# Changes to a minibinder against a C-type lectin domain

The target is a C-type lectin domain-containing protein from Strongyloidea.

Target sequence: MFAADSMDEWNEVMSFTPLYFWAWTGIVQEEATDAPYVKGGQLDASKVNWLVKTSSSLANGWSVASKCAAYYNMDLIASNYVYFYPCSYQYYSICEKDLGRR

Starting binder sequence: QNLRVYLYDDGDLETPRRNIDPDKPFLALLVDDEGPALLRFSPIEDGYRLIMIRPAPAGEAPEIDPEIERRAYEIIDAVRAQ

Predicted starting complex, target first:
Amino acid sequence: MFAADSMDEWNEVMSFTPLYFWAWTGIVQEEATDAPYVKGGQLDASKVNWLVKTSSSLANGWSVASKCAAYYNMDLIASNYVYFYPCSYQYYSICEKDLGRR
Amino acid sequence: QNLRVYLYDDGDLETPRRNIDPDKPFLALLVDDEGPALLRFSPIEDGYRLIMIRPAPAGEAPEIDPEIERRAYEIIDAVRAQ
Repeated sequence: MFAADSMDEWNEVMSFTPLYFWAWTGIVQEEATDAPYVKGGQLDASKVNWLVKTSSSLANGWSVASKCAAYYNMDLIASNYVYFYPCSYQYYSICEKDLGRR
Repeated sequence: QNLRVYLYDDGDLETPRRNIDPDKPFLALLVDDEGPALLRFSPIEDGYRLIMIRPAPAGEAPEIDPEIERRAYEIIDAVRAQ
């Protein structure tokens, strides 16, 4: 499972996602009183381009039924955004693995 | 099962290519009965970093399984042999 450790890594990987489609980011929030975080990564989730700039997870779609955040790629940095959706949605998922020489 | 593989230059999913520079990032679109998987191959010091994108529920995204890994190595071999 992809999990960004920096904004540089985030920007590189998110630029690869299909235009006009959602892609899972690895950002989750488990409870209403928690802060969103990148599960398995070190990137500060407050730094990503949330749809609603107040940074409130509730304003960005979080609910007990929508605990996972996805990125929408419109190929315009000001329009690309992150928002919470039901984790069961089958958006594009990102996996990474290093393949050694053989 | 029929697997179709299409190769592309990095950043260009419109025109499939027959000749891929193995020393630069490139893309492969794998299409089978389970639907499409988009792979990005990025050269690293001792091989390739593979990024796979395909539809899945959040947090349940499969790891790159042995079959996908095997096919990725087949693609690398083909690109290097051209």

All structures and binding effects described here are predicted by computation, and none is measured in the laboratory.

## Strand 4 and its flanking loops

The first design changes binder residues Ala56 to Asp, Ala61 to Pro and Pro62 to Ala. The set is expected to make little difference, so the starting binder remains the template, the design on which further changes are made. In this loop, Asp56 loses the backbone hydrogen bonds that alanine makes to target Trp24 and Tyr91, and binder Ala58 lets go of target Cys87. Pro61 still rests on target Met1, while Ala62 only grazes the surface. New packing between binder Ile53 and target Thr17 may offset some of the loss.

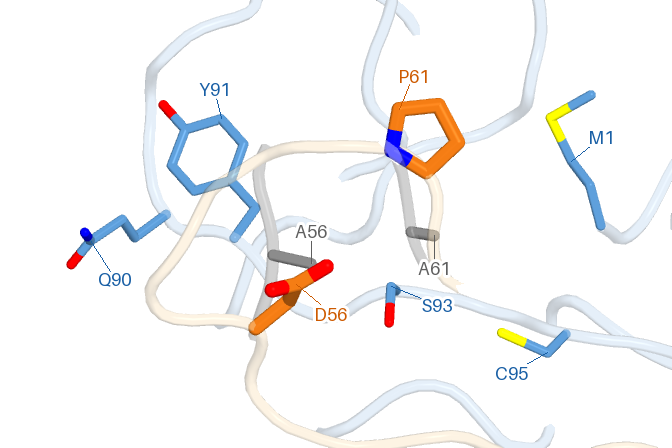
Ala56 to Asp and Ala61 to Pro near target Met1, Gln90, Tyr91 and Ser93, with old side chains gray, new ones orange and target residues blue. These views use one predicted model apiece and draw its polar contacts as dashes; the text counts only contacts that most of the models share.

Changing Met52 to Ile, Glu63 to Gln and Tyr73 to Leu is expected to hurt, and the template stands. On strand 4, Ile52 keeps its backbone hydrogen bond with target Cys95 but stops packing against it. On helix 1, Leu73 still meets target Leu99, but loses tyrosine's contact with target Arg102 and its hydrogen bond to the target Gly100 backbone. Position 63 has little contact either way, so the smaller reach at 52 and 73 is the likelier cause.

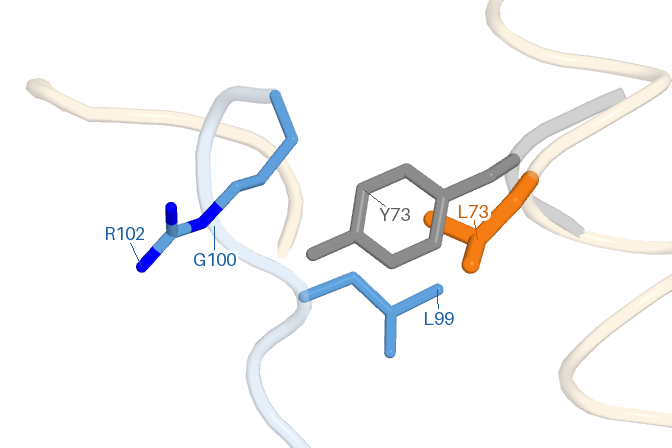
Tyr73 to Leu beside target Leu99, Gly100 and Arg102.

The next design, Ile44 to Thr, Arg49 to Tyr and Ile64 to Asp, is expected to hurt greatly and is dropped. It yields no reliable bound structure. In the template, Arg49 on strand 4 forms salt bridges with target Glu96 and Asp98, which tyrosine cannot replace. The loop residues Ile44 and Ile64 lie against target Asp98 and against target Cys95 and Lys97, respectively. Lost charge pairing and lost nonpolar packing could both contribute.

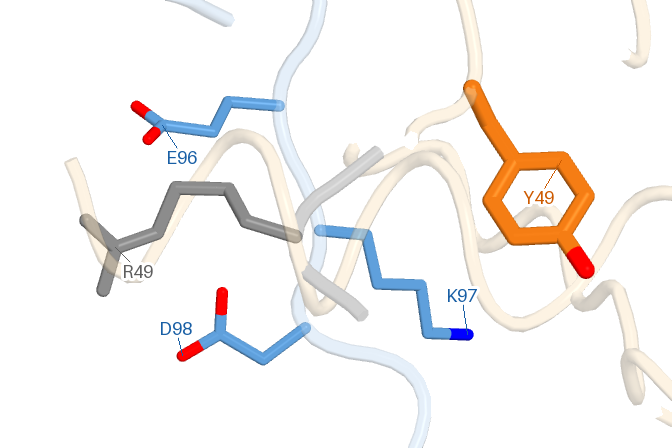
Arg49 to Tyr, overlaid on the template's pose, with target Glu96, Lys97 and Asp98.

## The loop after strand 4 and helix 1

Gly59 to Glu with Pro62 to Ala is expected to help, and this design becomes the template. Both original loop residues only skim the target. Glu59 now packs against target Cys87, while Ala62 packs against target Ser93 and hydrogen-bonds to it through the backbone. Replacing proline frees a backbone NH, which may permit that bond. Ala62 does not form it in the first design, however, and neither change can be credited alone.

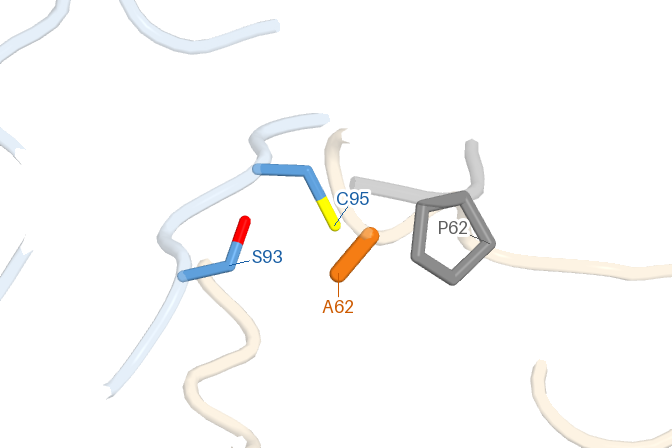
Pro62 to Ala near target Ser93 and Cys95.

On helix 1, Ala72 to Lys is expected to hurt badly and is not kept. The lysine reaches target Leu99, which alanine hardly meets, but places a positive charge near target Lys97. Binder Glu69 loses its packing on Leu99, and the new packing by Glu59 and Ala62 disappears. Charge repulsion plausibly outweighs the added contact.

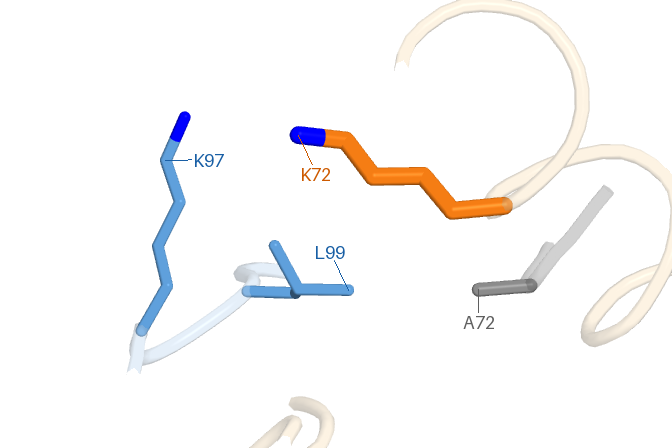
Ala72 to Lys beside target Lys97 and Leu99.

Ala61 to Ser is expected neither to help nor to hurt, leaving the template as it is. Serine sits against target Met1 as alanine does and gains no hydrogen bond with its hydroxyl. Binder Ala62 stops packing on target Ser93, apparently at little cost.

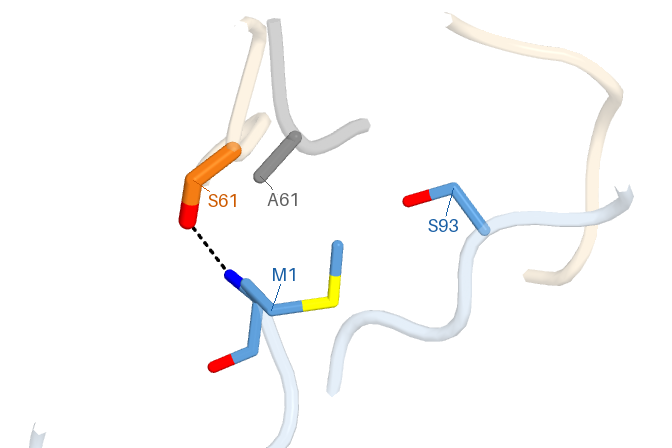
Ala61 to Ser near target Met1 and Ser93.

## The sheet and its borders

Little effect is expected from Asp46 to Glu with Met52 to Leu, and neither is retained. In the loop before strand 4, Glu46 keeps the backbone hydrogen bond with target Arg101 and forms a salt bridge where the template's aspartate only packs. Leu52, like isoleucine earlier, keeps its backbone bond with target Cys95 but loses the packing. The gain and loss may cancel.

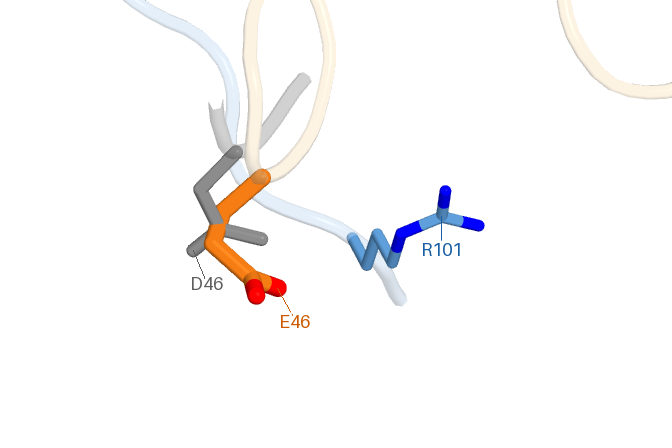
Asp46 to Glu beside target Arg101.

Glu59 to Val with Ala61 to Thr is expected to hurt severely and is discarded. The template's residues rest on target Cys87 and Met1, whereas this design has no dependable pose. Both replacements branch at the beta carbon, which may restrict the shape the loop needs.

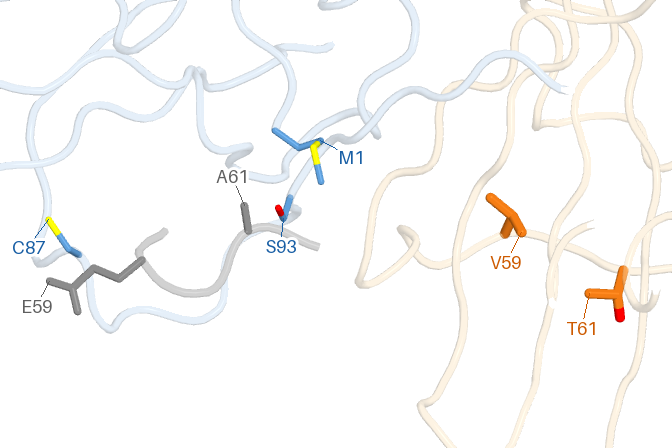
Glu59 to Val and Ala61 to Thr, overlaid on the template's pose, near target Met1, Cys87 and Ser93.

With Leu50 to Val and Ala62 to Thr, predicted binding is about level, so the template stays. Val50 on strand 4 preserves both the backbone bond with target Lys97 and the packing on target Leu99, which binder Ile76 now also reaches. Thr62 trades target Ser93 for packing and a backbone bond with target Met1, while binder Ile64 leaves target Cys95 and Lys97. The contacts seem to be redistributed without net gain.

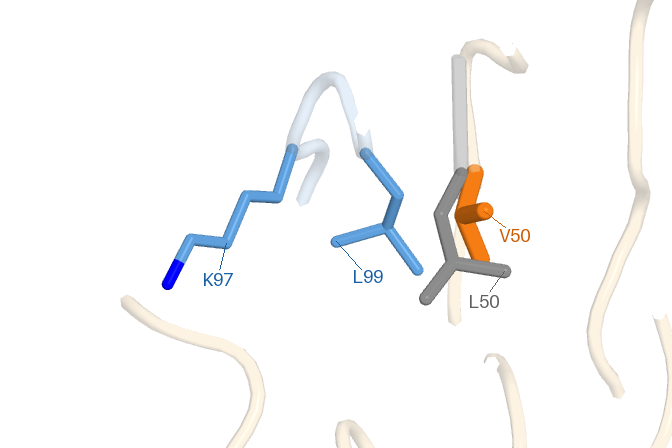
Leu50 to Val beside target Lys97 and Leu99.

Together, Leu50 to Trp, Pro57 to Phe and Tyr73 to Thr are expected to hurt greatly, and the design is set aside. No trustworthy complex emerges. Tryptophan may crowd target Leu99, and threonine is probably too short to cover Leu99 and Arg102 as tyrosine does. Phenylalanine replaces a rigid loop residue seated on target Ser88 and Gln90. Any of these could be responsible.

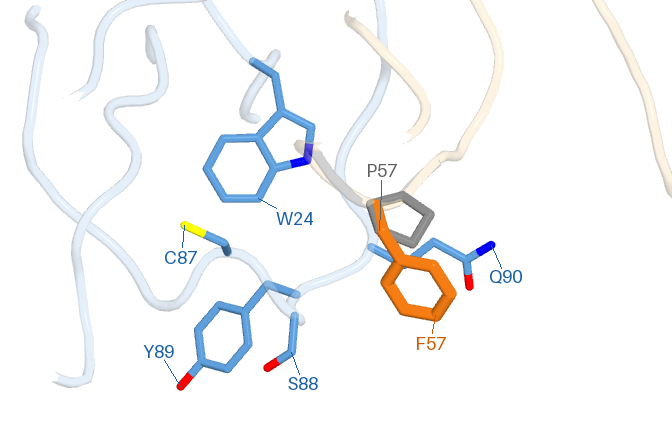
Pro57 to Phe near target Trp24, Cys87, Ser88, Tyr89 and Gln90.

Leu39 to Met, on strand 3, is expected to be neutral and is not adopted. Either side chain has only glancing contact with target Phe16, which probably explains the indifference. Elsewhere, binder Ile53 gains packing on target Pro18 and Ala62 loses it on target Ser93.

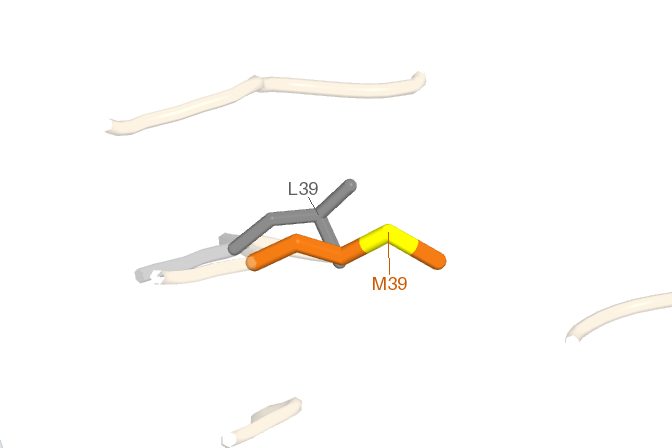
Leu39 to Met, with no target residue near enough to be shown.

## The Phe16 patch and the interface edges

Ile53 to Met, on strand 4, is expected to help and is carried into the template. Methionine keeps isoleucine's packing on target Phe16, Tyr92 and Ile94, and also reaches target Thr17. Its longer, flexible chain probably fills this largely nonpolar patch better. The benefit comes despite binder Arg49 losing its salt bridge with target Glu96.

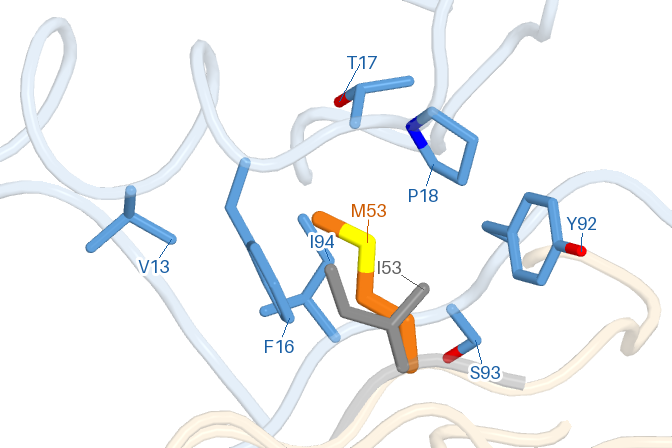
Ile53 to Met among target Phe16, Thr17, Tyr92 and Ile94.

No appreciable effect is expected from Tyr73 to Phe, so tyrosine stays. Phenylalanine preserves the helix's packing on target Leu99 and Arg102 but cannot hydrogen-bond to target Gly100. The ring therefore seems to matter more than the hydroxyl.

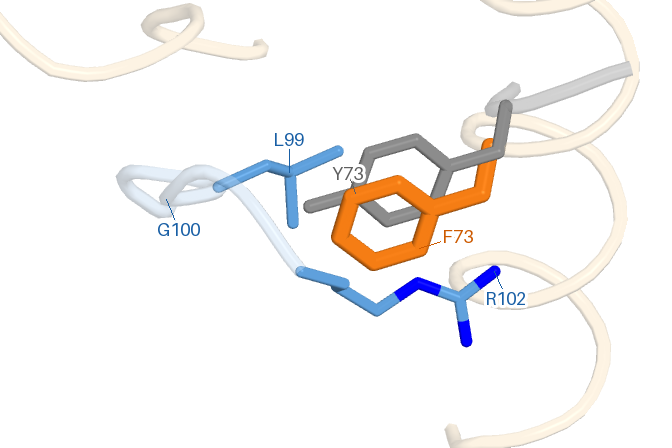
Tyr73 to Phe beside target Leu99, Gly100 and Arg102.

Met53 to Gln with Ala56 to Glu is expected to hurt substantially, and the template is unchanged. Gln53 loses target Thr17 and sets a polar amide against target Phe16, Tyr92 and Ile94, where shedding water is probably costly. Glu56 keeps its backbone bonds and adds packing on target Ser93, but binder Ala62 loses its bond to that serine and Ala61 leaves target Met1. Either change could account for the decline.

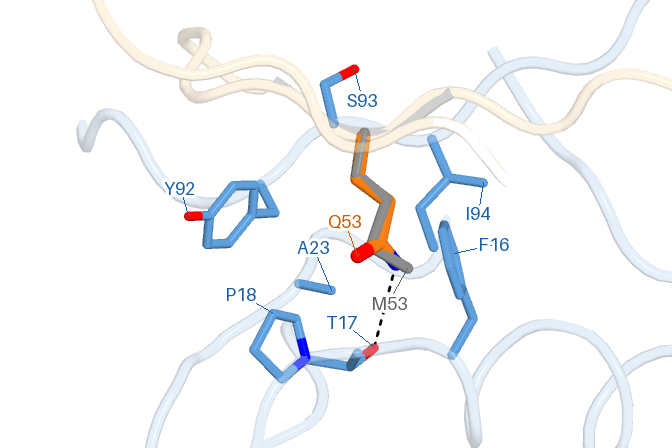
Met53 to Gln among target Phe16, Thr17, Tyr92 and Ile94.

The combination of Leu3 to Val, Ala61 to Pro and Asp65 to Thr is expected to help, and all three enter the template. Positions 3 and 65 have no lasting target contact before or after, and Pro61 rests on target Met1 as alanine does. On strand 3, binder Leu38 gains packing on target Pro18, and Arg40 regains a salt bridge with target Glu12. Proline may stiffen the loop, but the contacts at the changed positions do not explain the gain.

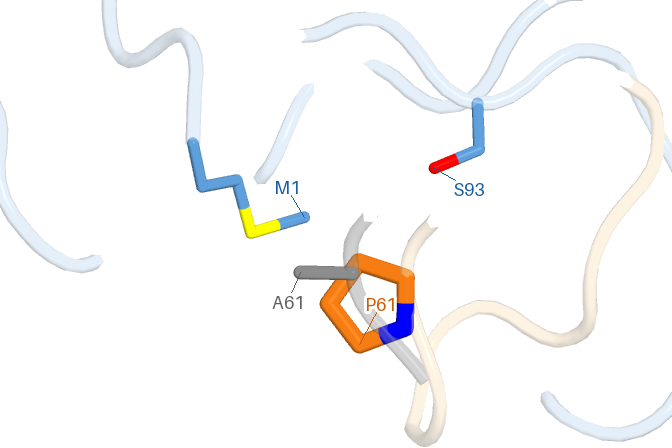
Ala61 to Pro near target Met1 and Ser93.

Met53 to Trp is expected to hurt, so methionine is retained. Tryptophan meets the same target residues and even adds a hydrogen bond to Thr17. However, binder Leu27 and Leu38 lose their packing on target Phe16, and the Arg40 salt bridge breaks. The bulky ring probably pushes the neighboring strands away from the target helix.

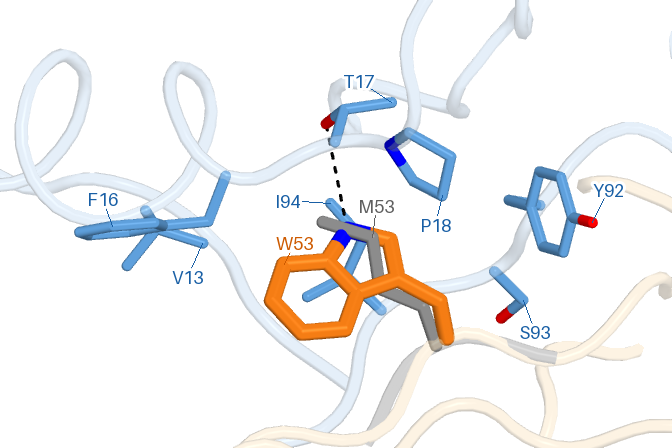
Met53 to Trp among target Phe16, Thr17, Tyr92 and Ile94.

Changing Gly47 to Phe and Glu59 to Thr is expected to hurt greatly, and the template holds. The bound position becomes uncertain. Gly47 lies just off target Leu99, Gly100 and Arg101, in a loop that may not accept a large ring. Thr59 replaces the residue that packs on target Cys87 and, like valine earlier, is beta-branched. The two effects cannot be separated.

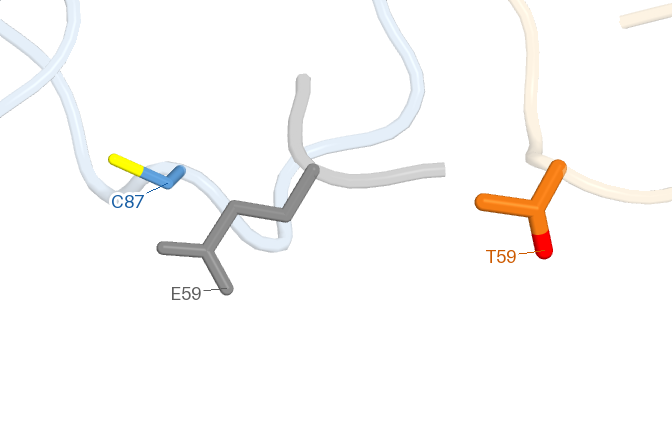
Glu59 to Thr, overlaid on the template's pose, beside target Cys87.

## The whole interface

The best design carries Leu3 to Val, Ile53 to Met, Gly59 to Glu, Ala61 to Pro, Pro62 to Ala and Asp65 to Thr. It is predicted to bind far better than the starting binder, with a confidently modelled interface.

Final binder sequence: QNVRVYLYDDGDLETPRRNIDPDKPFLALLVDDEGPALLRFSPIEDGYRLIMMRPAPAEEPAEITPEIERRAYEIIDAVRAQ

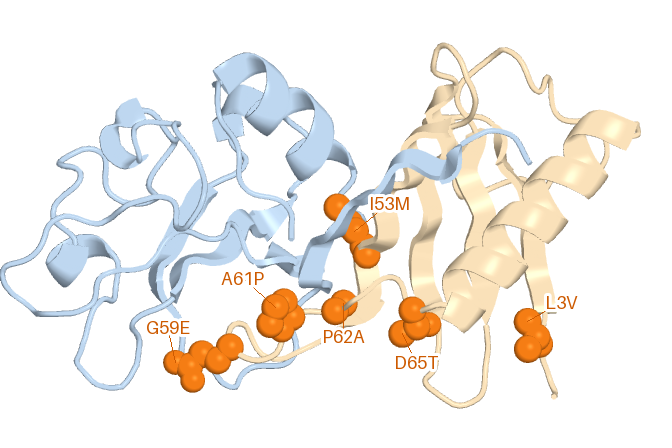
The final complex, with the target pale blue, the binder pale orange and side chains that differ from the start as orange spheres.

The predictions favor a binder that pairs its backbone with target residues 91 to 101, here through binder positions 46 to 56. They also favor nonpolar cover for target Phe16, supplied by binder Leu27, Leu38, Ile51 and Met53. Flexible methionine suits position 53 better than isoleucine or tryptophan, and glutamine appears only in a much poorer design.

Around target Leu99, the favored binder has a moderate aliphatic residue at 50 and an aromatic ring at 73. It keeps opposite charges paired: binder Arg40 with target Glu12, binder Arg49 with target Asp98, and binder Glu69 with target Lys97. Its loop holds Ala58 and Glu59 against target Cys87, Pro61 against target Met1, Ala62 against target Ser93 and Ile64 against target Cys95 and Lys97.

The clearest things to avoid are a positive charge at binder position 72 and excess bulk at 53. Beta-branched residues at 59 and large rings at 47, 50 or 57 are also disfavored, though that evidence comes only from combined changes.